Client: The target is a small ubiquitin-related modifier: MEEGGGENQVKREGGGGEAMSIKVKDQNGGEVVFRVKPHTKFEKILNAFCSKKSVDVNQVRFVFEGERVNPTSTPSDLGMEDGDTIDAFLEQIGGC
The starting design is an 83-residue minibinder: SMMTNKIRQVIAMLIRENGVEVKSEEEVSSLQVAFLDKKDEMAEAGGSPDFSVAELERMGNMVLSMSEEELFAMYKEVHAELN

The predicted pose of the binder on its target:
Amino acid sequence: MEEGGGENQVKREGGGGEAMSIKVKDQNGGEVVFRVKPHTKFEKILNAFCSKKSVDVNQVRFVFEGERVNPTSTPSDLGMEDGDTIDAFLEQIGGC
Amino acid sequence: SMMTNKIRQVIAMLIRENGVEVKSEEEVSSLQVAFLDKKDEMAEAGGSPDFSVAELERMGNMVLSMSEEELFAMYKEVHAELN
Repeated sequence: MEEGGGENQVKREGGGGEAMSIKVKDQNGGEVVFRVKPHTKFEKILNAFCSKKSVDVNQVRFVFEGERVNPTSTPSDLGMEDGDTIDAFLEQIGGC
Repeated sequence: SMMTNKIRQVIAMLIRENGVEVKSEEEVSSLQVAFLDKKDEMAEAGGSPDFSVAELERMGNMVLSMSEEELFAMYKEVHAELN
């Protein structure tokens, strides 16, 4: 069993599993790849991304193909495919 | 702490039931998402004898606040215990 230096790939293990890769790319060129299920709510992906970047999720706009991503939606809801990218833009929140 | 032990239990469930494998600290973000997904599934069912809804929420917050190094170390410990 080889565990060192390898990549973690969940989809090989789940012949019936539906793991897919979703990339989140920020405007500074950073990219985080998430392996998730098509029915995983975006809020989980977005919260993990923001935690990793040490930013408030309320200060980031997430966009897929020109449409703002609803946190309660899923990749399946948006018809996303394996390897699709969500763009993350740090928004300047002007208050009320 | 008691919450840490419960987090380990959920990670074990992810490994055994969902086939989650994490080979590097970079992939810990995917473990965090899988954890949040699993805890939300349990919370939507009204919790379980082992995990109340309030505990599930606290576990989710704790997992998000853990450094990737800490969470990866915990994952490796749990993975080794299952093998």
Where do they meet?

Consultant: The site spans the target's V32 to V36 strand, the following loop and a lysine-rich helix. Binder helix 2 lays S29 against target F34, S30 against R35, and V33 among F34, V36, K44 and I45. Binder L36, D37 and D40 gather around target K44, while L64 and E68 meet the target helix farther along. All structures and binding outcomes here are computer predictions, not measurements. Each step is compared with the parent, the best design so far.

Client: What does E44A do in the binder?

Consultant: Predicted binding is reduced. Binder E44, on helix 2, forms a salt bridge with target K41. Alanine has no charge to offer, so losing that pairing is the likely cause, though the variant cannot be placed reliably on the target.

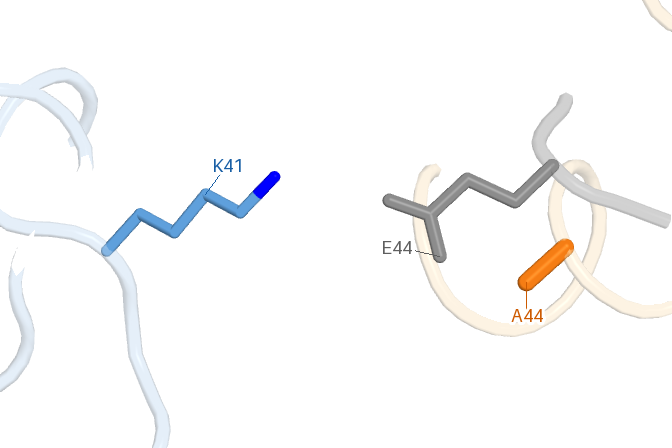
E44A beside target K41, with the old side chain gray, the new one orange and target residues blue. Only one of the repeated predictions is pictured each time, with dashes for its possible hydrogen bonds; the description keeps to bonds found in a majority of the models.

Client: And S30R?

Consultant: It is predicted to bind far worse. Binder S30 rests against target R35 and hydrogen-bonds to its backbone. No dependable binding mode emerges with arginine, which probably crowds the strand and brings positive charge up to R35.

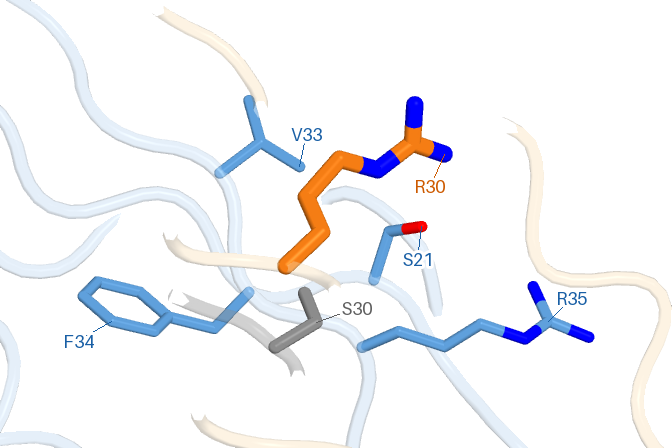
S30R with target S21, V33, F34 and R35.

Client: How does S30W+D37S+L64T fare?

Consultant: The step is computed to be strongly unfavorable. It alters S30's grip on the strand, D37's salt bridge to target K44, and L64's packing against target N47 and A48. Tryptophan may be too bulky, but the new contacts are uncertain and no change is isolated.

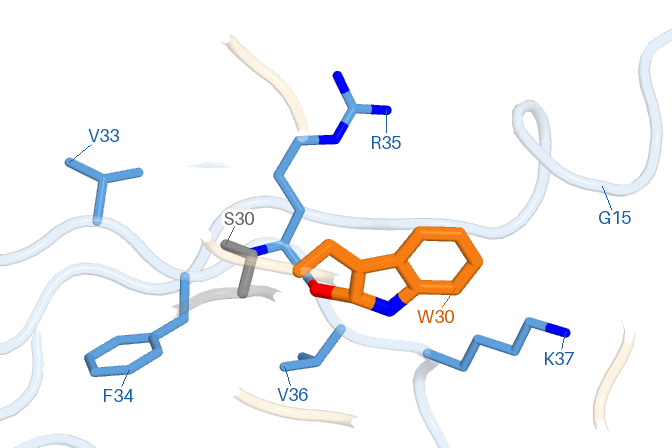
S30W with target G15 and V33 through K37.

Client: What about E25P+E27D+E68D?

Consultant: Predicted binding is essentially unchanged, and the parent stays. Binder positions 25 and 27 make no lasting target contact before or after. On helix 4, the shorter D68 keeps the salt bridge to target K52, suggesting that either acid can serve.

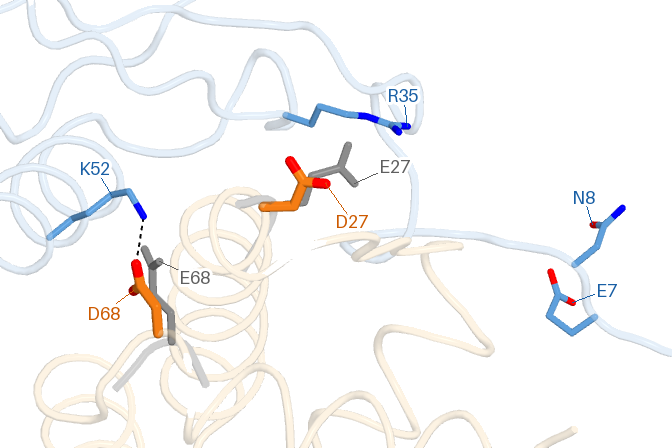
E68D and E27D with target E7, N8, R35 and K52.

Client: And E21N+V33I+H79K?

Consultant: This variant is predicted to bind about as well as the parent and is not kept. Binder I33 retains valine's neighbors and also reaches target A48, so an extra carbon seems to fit. Positions 21 and 79 stay out of the interface. Elsewhere, binder D37 and E41 gain hydrogen bonds to target T40 and H39, while D37 and D40 stop packing against K44, and D40 leaves target E43. These shifts may cancel.

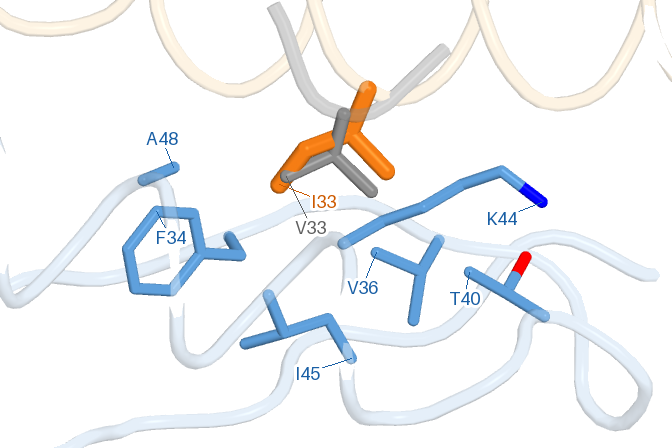
V33I among target F34, V36, T40, K44, I45 and A48.

Client: What comes of G19V+E27N+L36Q?

Consultant: Predicted binding is reduced. Of these binder residues, only L36 touches the target in the parent, lying against K44. Polar glutamine may suit that lysine's hydrocarbon stem less well, though replacing a loop glycine could also matter. The variant's placement is too uncertain to tell.

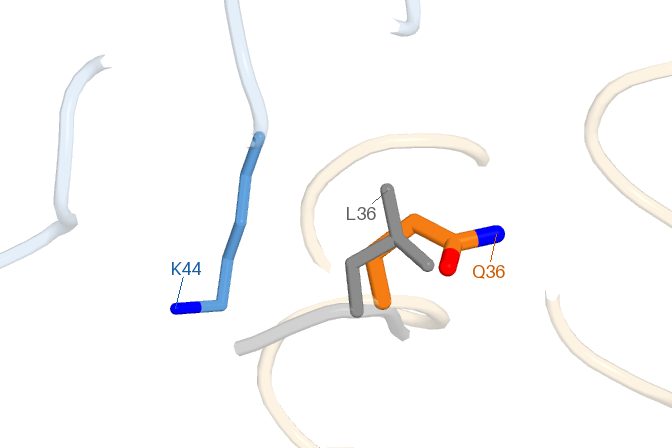
L36Q beside target K44.

Client: What does G19N+L36K+D37N give?

Consultant: A large reduction in predicted binding, with no trustworthy bound arrangement. Binder L36 and D37 both contact target K44 in the parent. Making one positive and the other neutral plausibly turns attraction into repulsion, although the loop change may contribute.

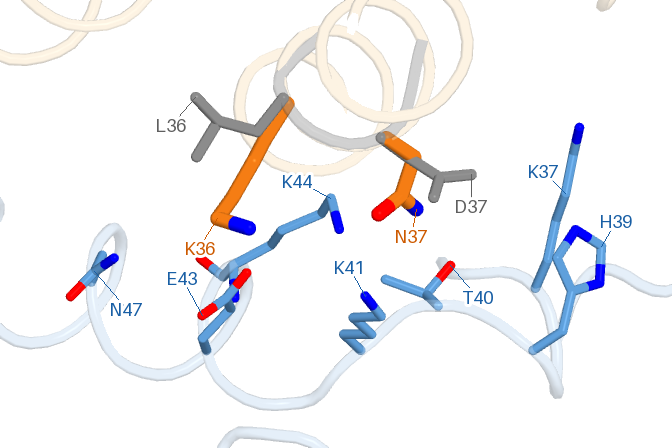
D37N and L36K overlaid on the parent's pose, with target K37, H39, T40, K41, E43, K44 and N47.

Client: How about S29T+S30V+D40P?

Consultant: It is computed to be highly unfavorable. The parent's serines lie against target F34 and R35, and D40 pairs with K44. The new contacts are unresolved, but branched side chains may crowd the strand, and proline removes a charge and could distort helix 2.

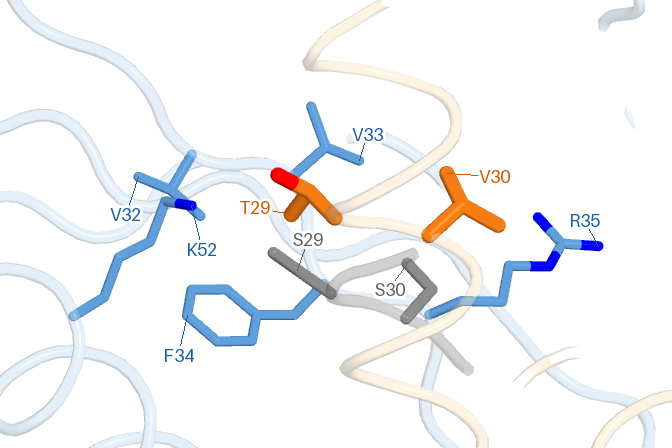
S29T and S30V with target V32 through R35 and K52.

Client: And E27K+L36F+D40L?

Consultant: Predicted binding is sharply reduced. Binder D40 sits near the like charge of target E43, but leucine would remove its salt bridge to K44 along with that repulsion. Phenylalanine adds bulk where L36 meets K44, and E27, which has no steady partner, turns positive near a basic site. Without a reliable structure, the causes stay mixed.

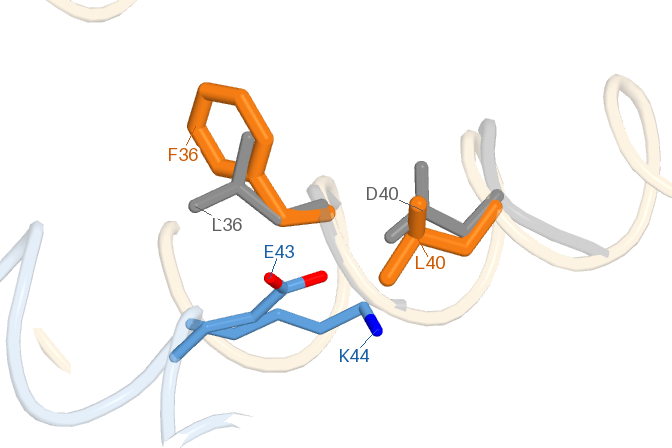
D40L and L36F overlaid on the parent's pose, with target E43 and K44.

Client: What happens with N18E?

Consultant: Predicted binding is greatly improved, and this becomes the parent. Binder N18, on helix 1, only grazes K37 in the target loop, whereas the longer, negative glutamate forms a salt bridge with it. Binder D37 also gains a hydrogen bond to target T40. As a lone change, N18E earns the credit, probably through the new charge pair.

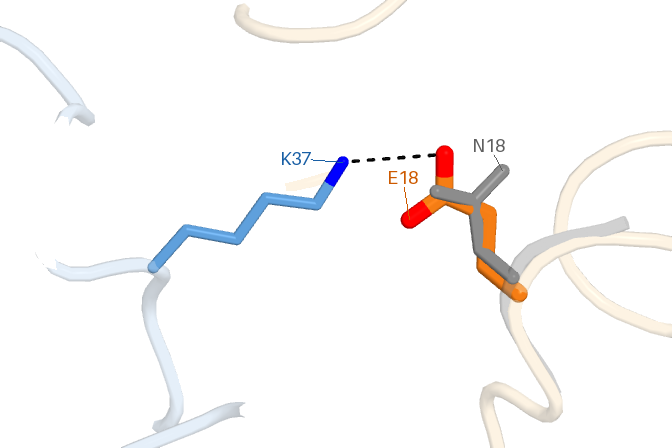
N18E beside target K37.

Client: How does S29P+D37E+E68D compare with that parent?

Consultant: It is predicted to bind better, and all three changes carry forward. Where binder S29 touches target F34, proline's nonpolar ring also reaches V32 and K52. E37 keeps the hydrogen bond to target T40 and still lies against K44, but loses that salt bridge. D68 stays paired with K52. The broader packing at 29 is a plausible source of the gain, though it is not isolated.

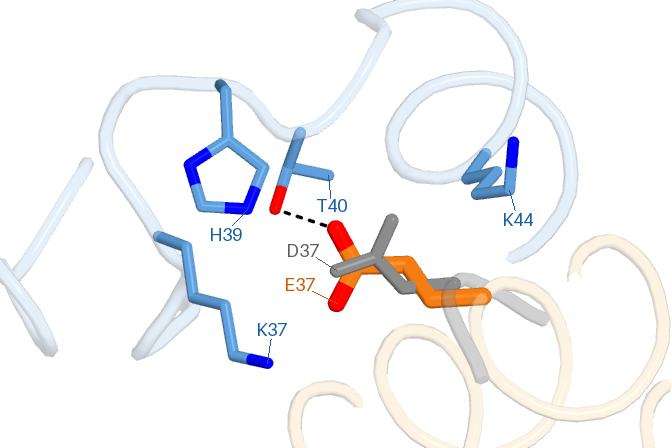
D37E with target K37, H39, T40 and K44.

Client: What about E18W+S30Q+D68Q?

Consultant: The combination is predicted to bind much worse. It removes the binder acids that pair with target K37 and K52, and lengthens the side chain beside R35. Any of these could hurt, and the variant's own contacts cannot be assigned with confidence.

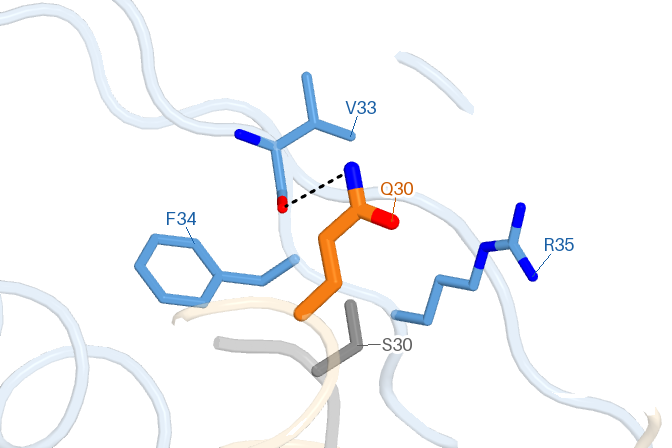
S30Q with target V33, F34 and R35.

Client: And E27D+E37D+N83S?

Consultant: The step is computed to be favorable and gives the new parent. Binder D27 forms a salt bridge with target R35 that E27 lacks. Restored D37 gives up target T40 and regains its salt bridge to K44, while position 83 stays clear of the target. Either pairing may help, but E27D makes no steady contact in the earlier E25P+E27D+E68D step, so its role seems to depend on context.

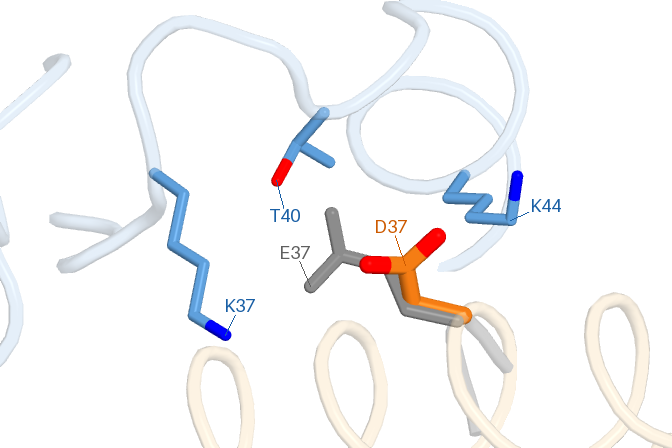
E37D with target K37, T40 and K44.

Client: What does E18Q+P29Y+V33D do?

Consultant: Predicted binding is greatly reduced, and no credible complex emerges. Aspartate at binder 33 would push a charge among target F34, V36 and I45, which is likely costly. Yet the step also neutralizes the partner of target K37 and puts a large ring where P29 fits, so the blame may be shared.

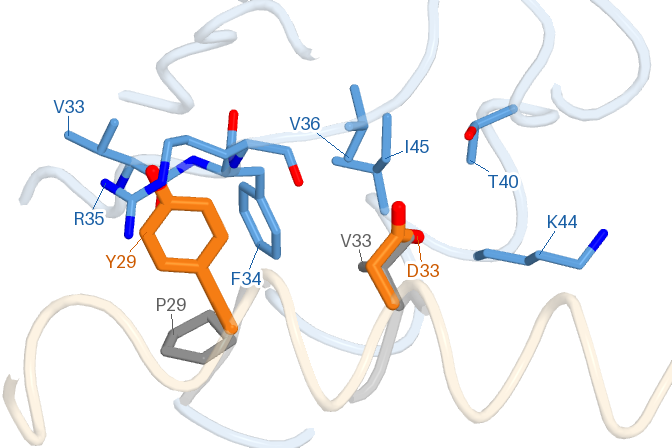
V33D and P29Y overlaid on the parent's pose, with target V33 through V36, T40, K44 and I45.

Client: And V33M+L36F+L64N?

Consultant: That is computed to be very unfavorable. In the parent, V33 sits between the target's strand and helix, L36 meets K44, and L64 covers N47, A48 and S51. The new geometry is uncertain, but methionine and phenylalanine may fit poorly despite being nonpolar, and asparagine offers less hydrophobic surface.

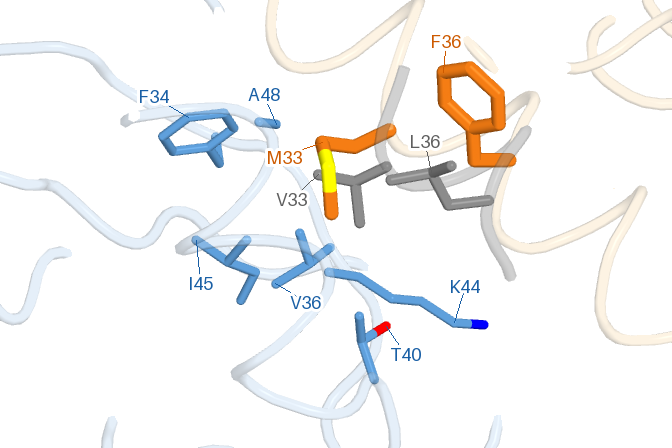
V33M and L36F with target F34, V36, T40, K44, I45 and A48.

Client: What about D37S alone?

Consultant: Predicted binding is about the same, so the parent keeps D37. Serine loses the salt bridge to target K44 but still rests against it. That bridge seems dispensable here, perhaps because binder D40 also pairs with K44. This hints that the S30W+D37S+L64T loss comes from its other changes, though the parent differs.

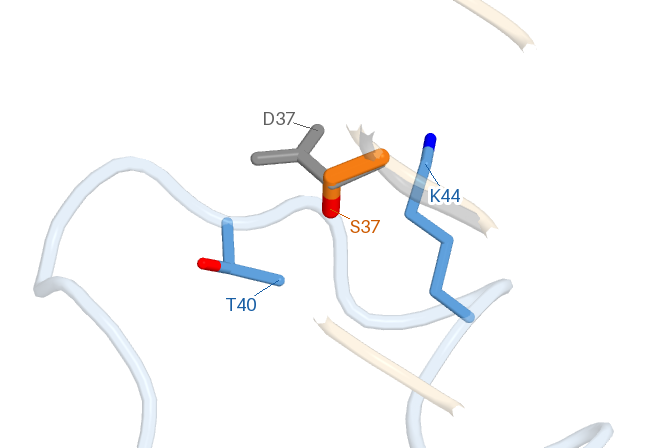
D37S with target T40 and K44.

Client: Which design is best overall?

Consultant: The one carrying N18E+E27D+S29P+E68D+N83S, which is predicted to bind far better than the start, with a confidently modelled interface: SMMTNKIRQVIAMLIREEGVEVKSEEDVPSLQVAFLDKKDEMAEAGGSPDFSVAELERMGNMVLSMSDEELFAMYKEVHAELS

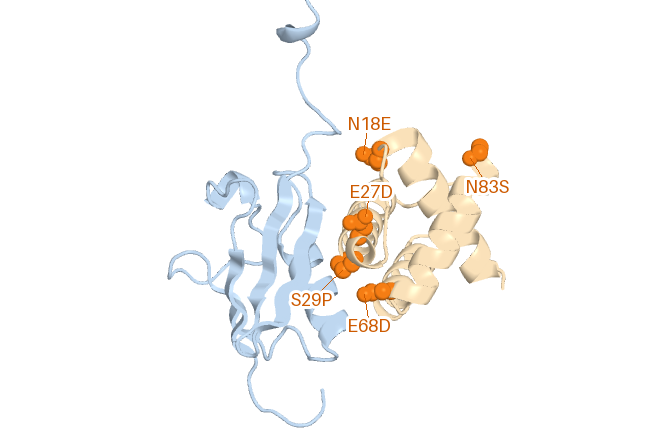
The whole final complex, with the target pale blue, the binder pale orange and side chains that differ from the start as orange spheres.

Client: So what does this target want from a binder?

Consultant: The predictions favor a compact nonpolar center ringed by acids that meet the target's basic residues. Single changes best support binder E18 facing target K37, and keeping E44, although its starting bridge to K41 is absent from the final interface. Binder D27, D40 and either acid at 68 pair with target R35, K44 and K52, while position 37 tolerates serine.

At the center, they favor binder proline at 29 against target V32 and F34, small serine at 30 by the R35 backbone, valine or isoleucine at 33, and leucines at 36 and 64 along the target helix. They disfavor arginine at 30. On the weaker evidence of combined changes, they also argue against other large residues there, charge at 33, replacing either leucine, and positive groups facing target K44.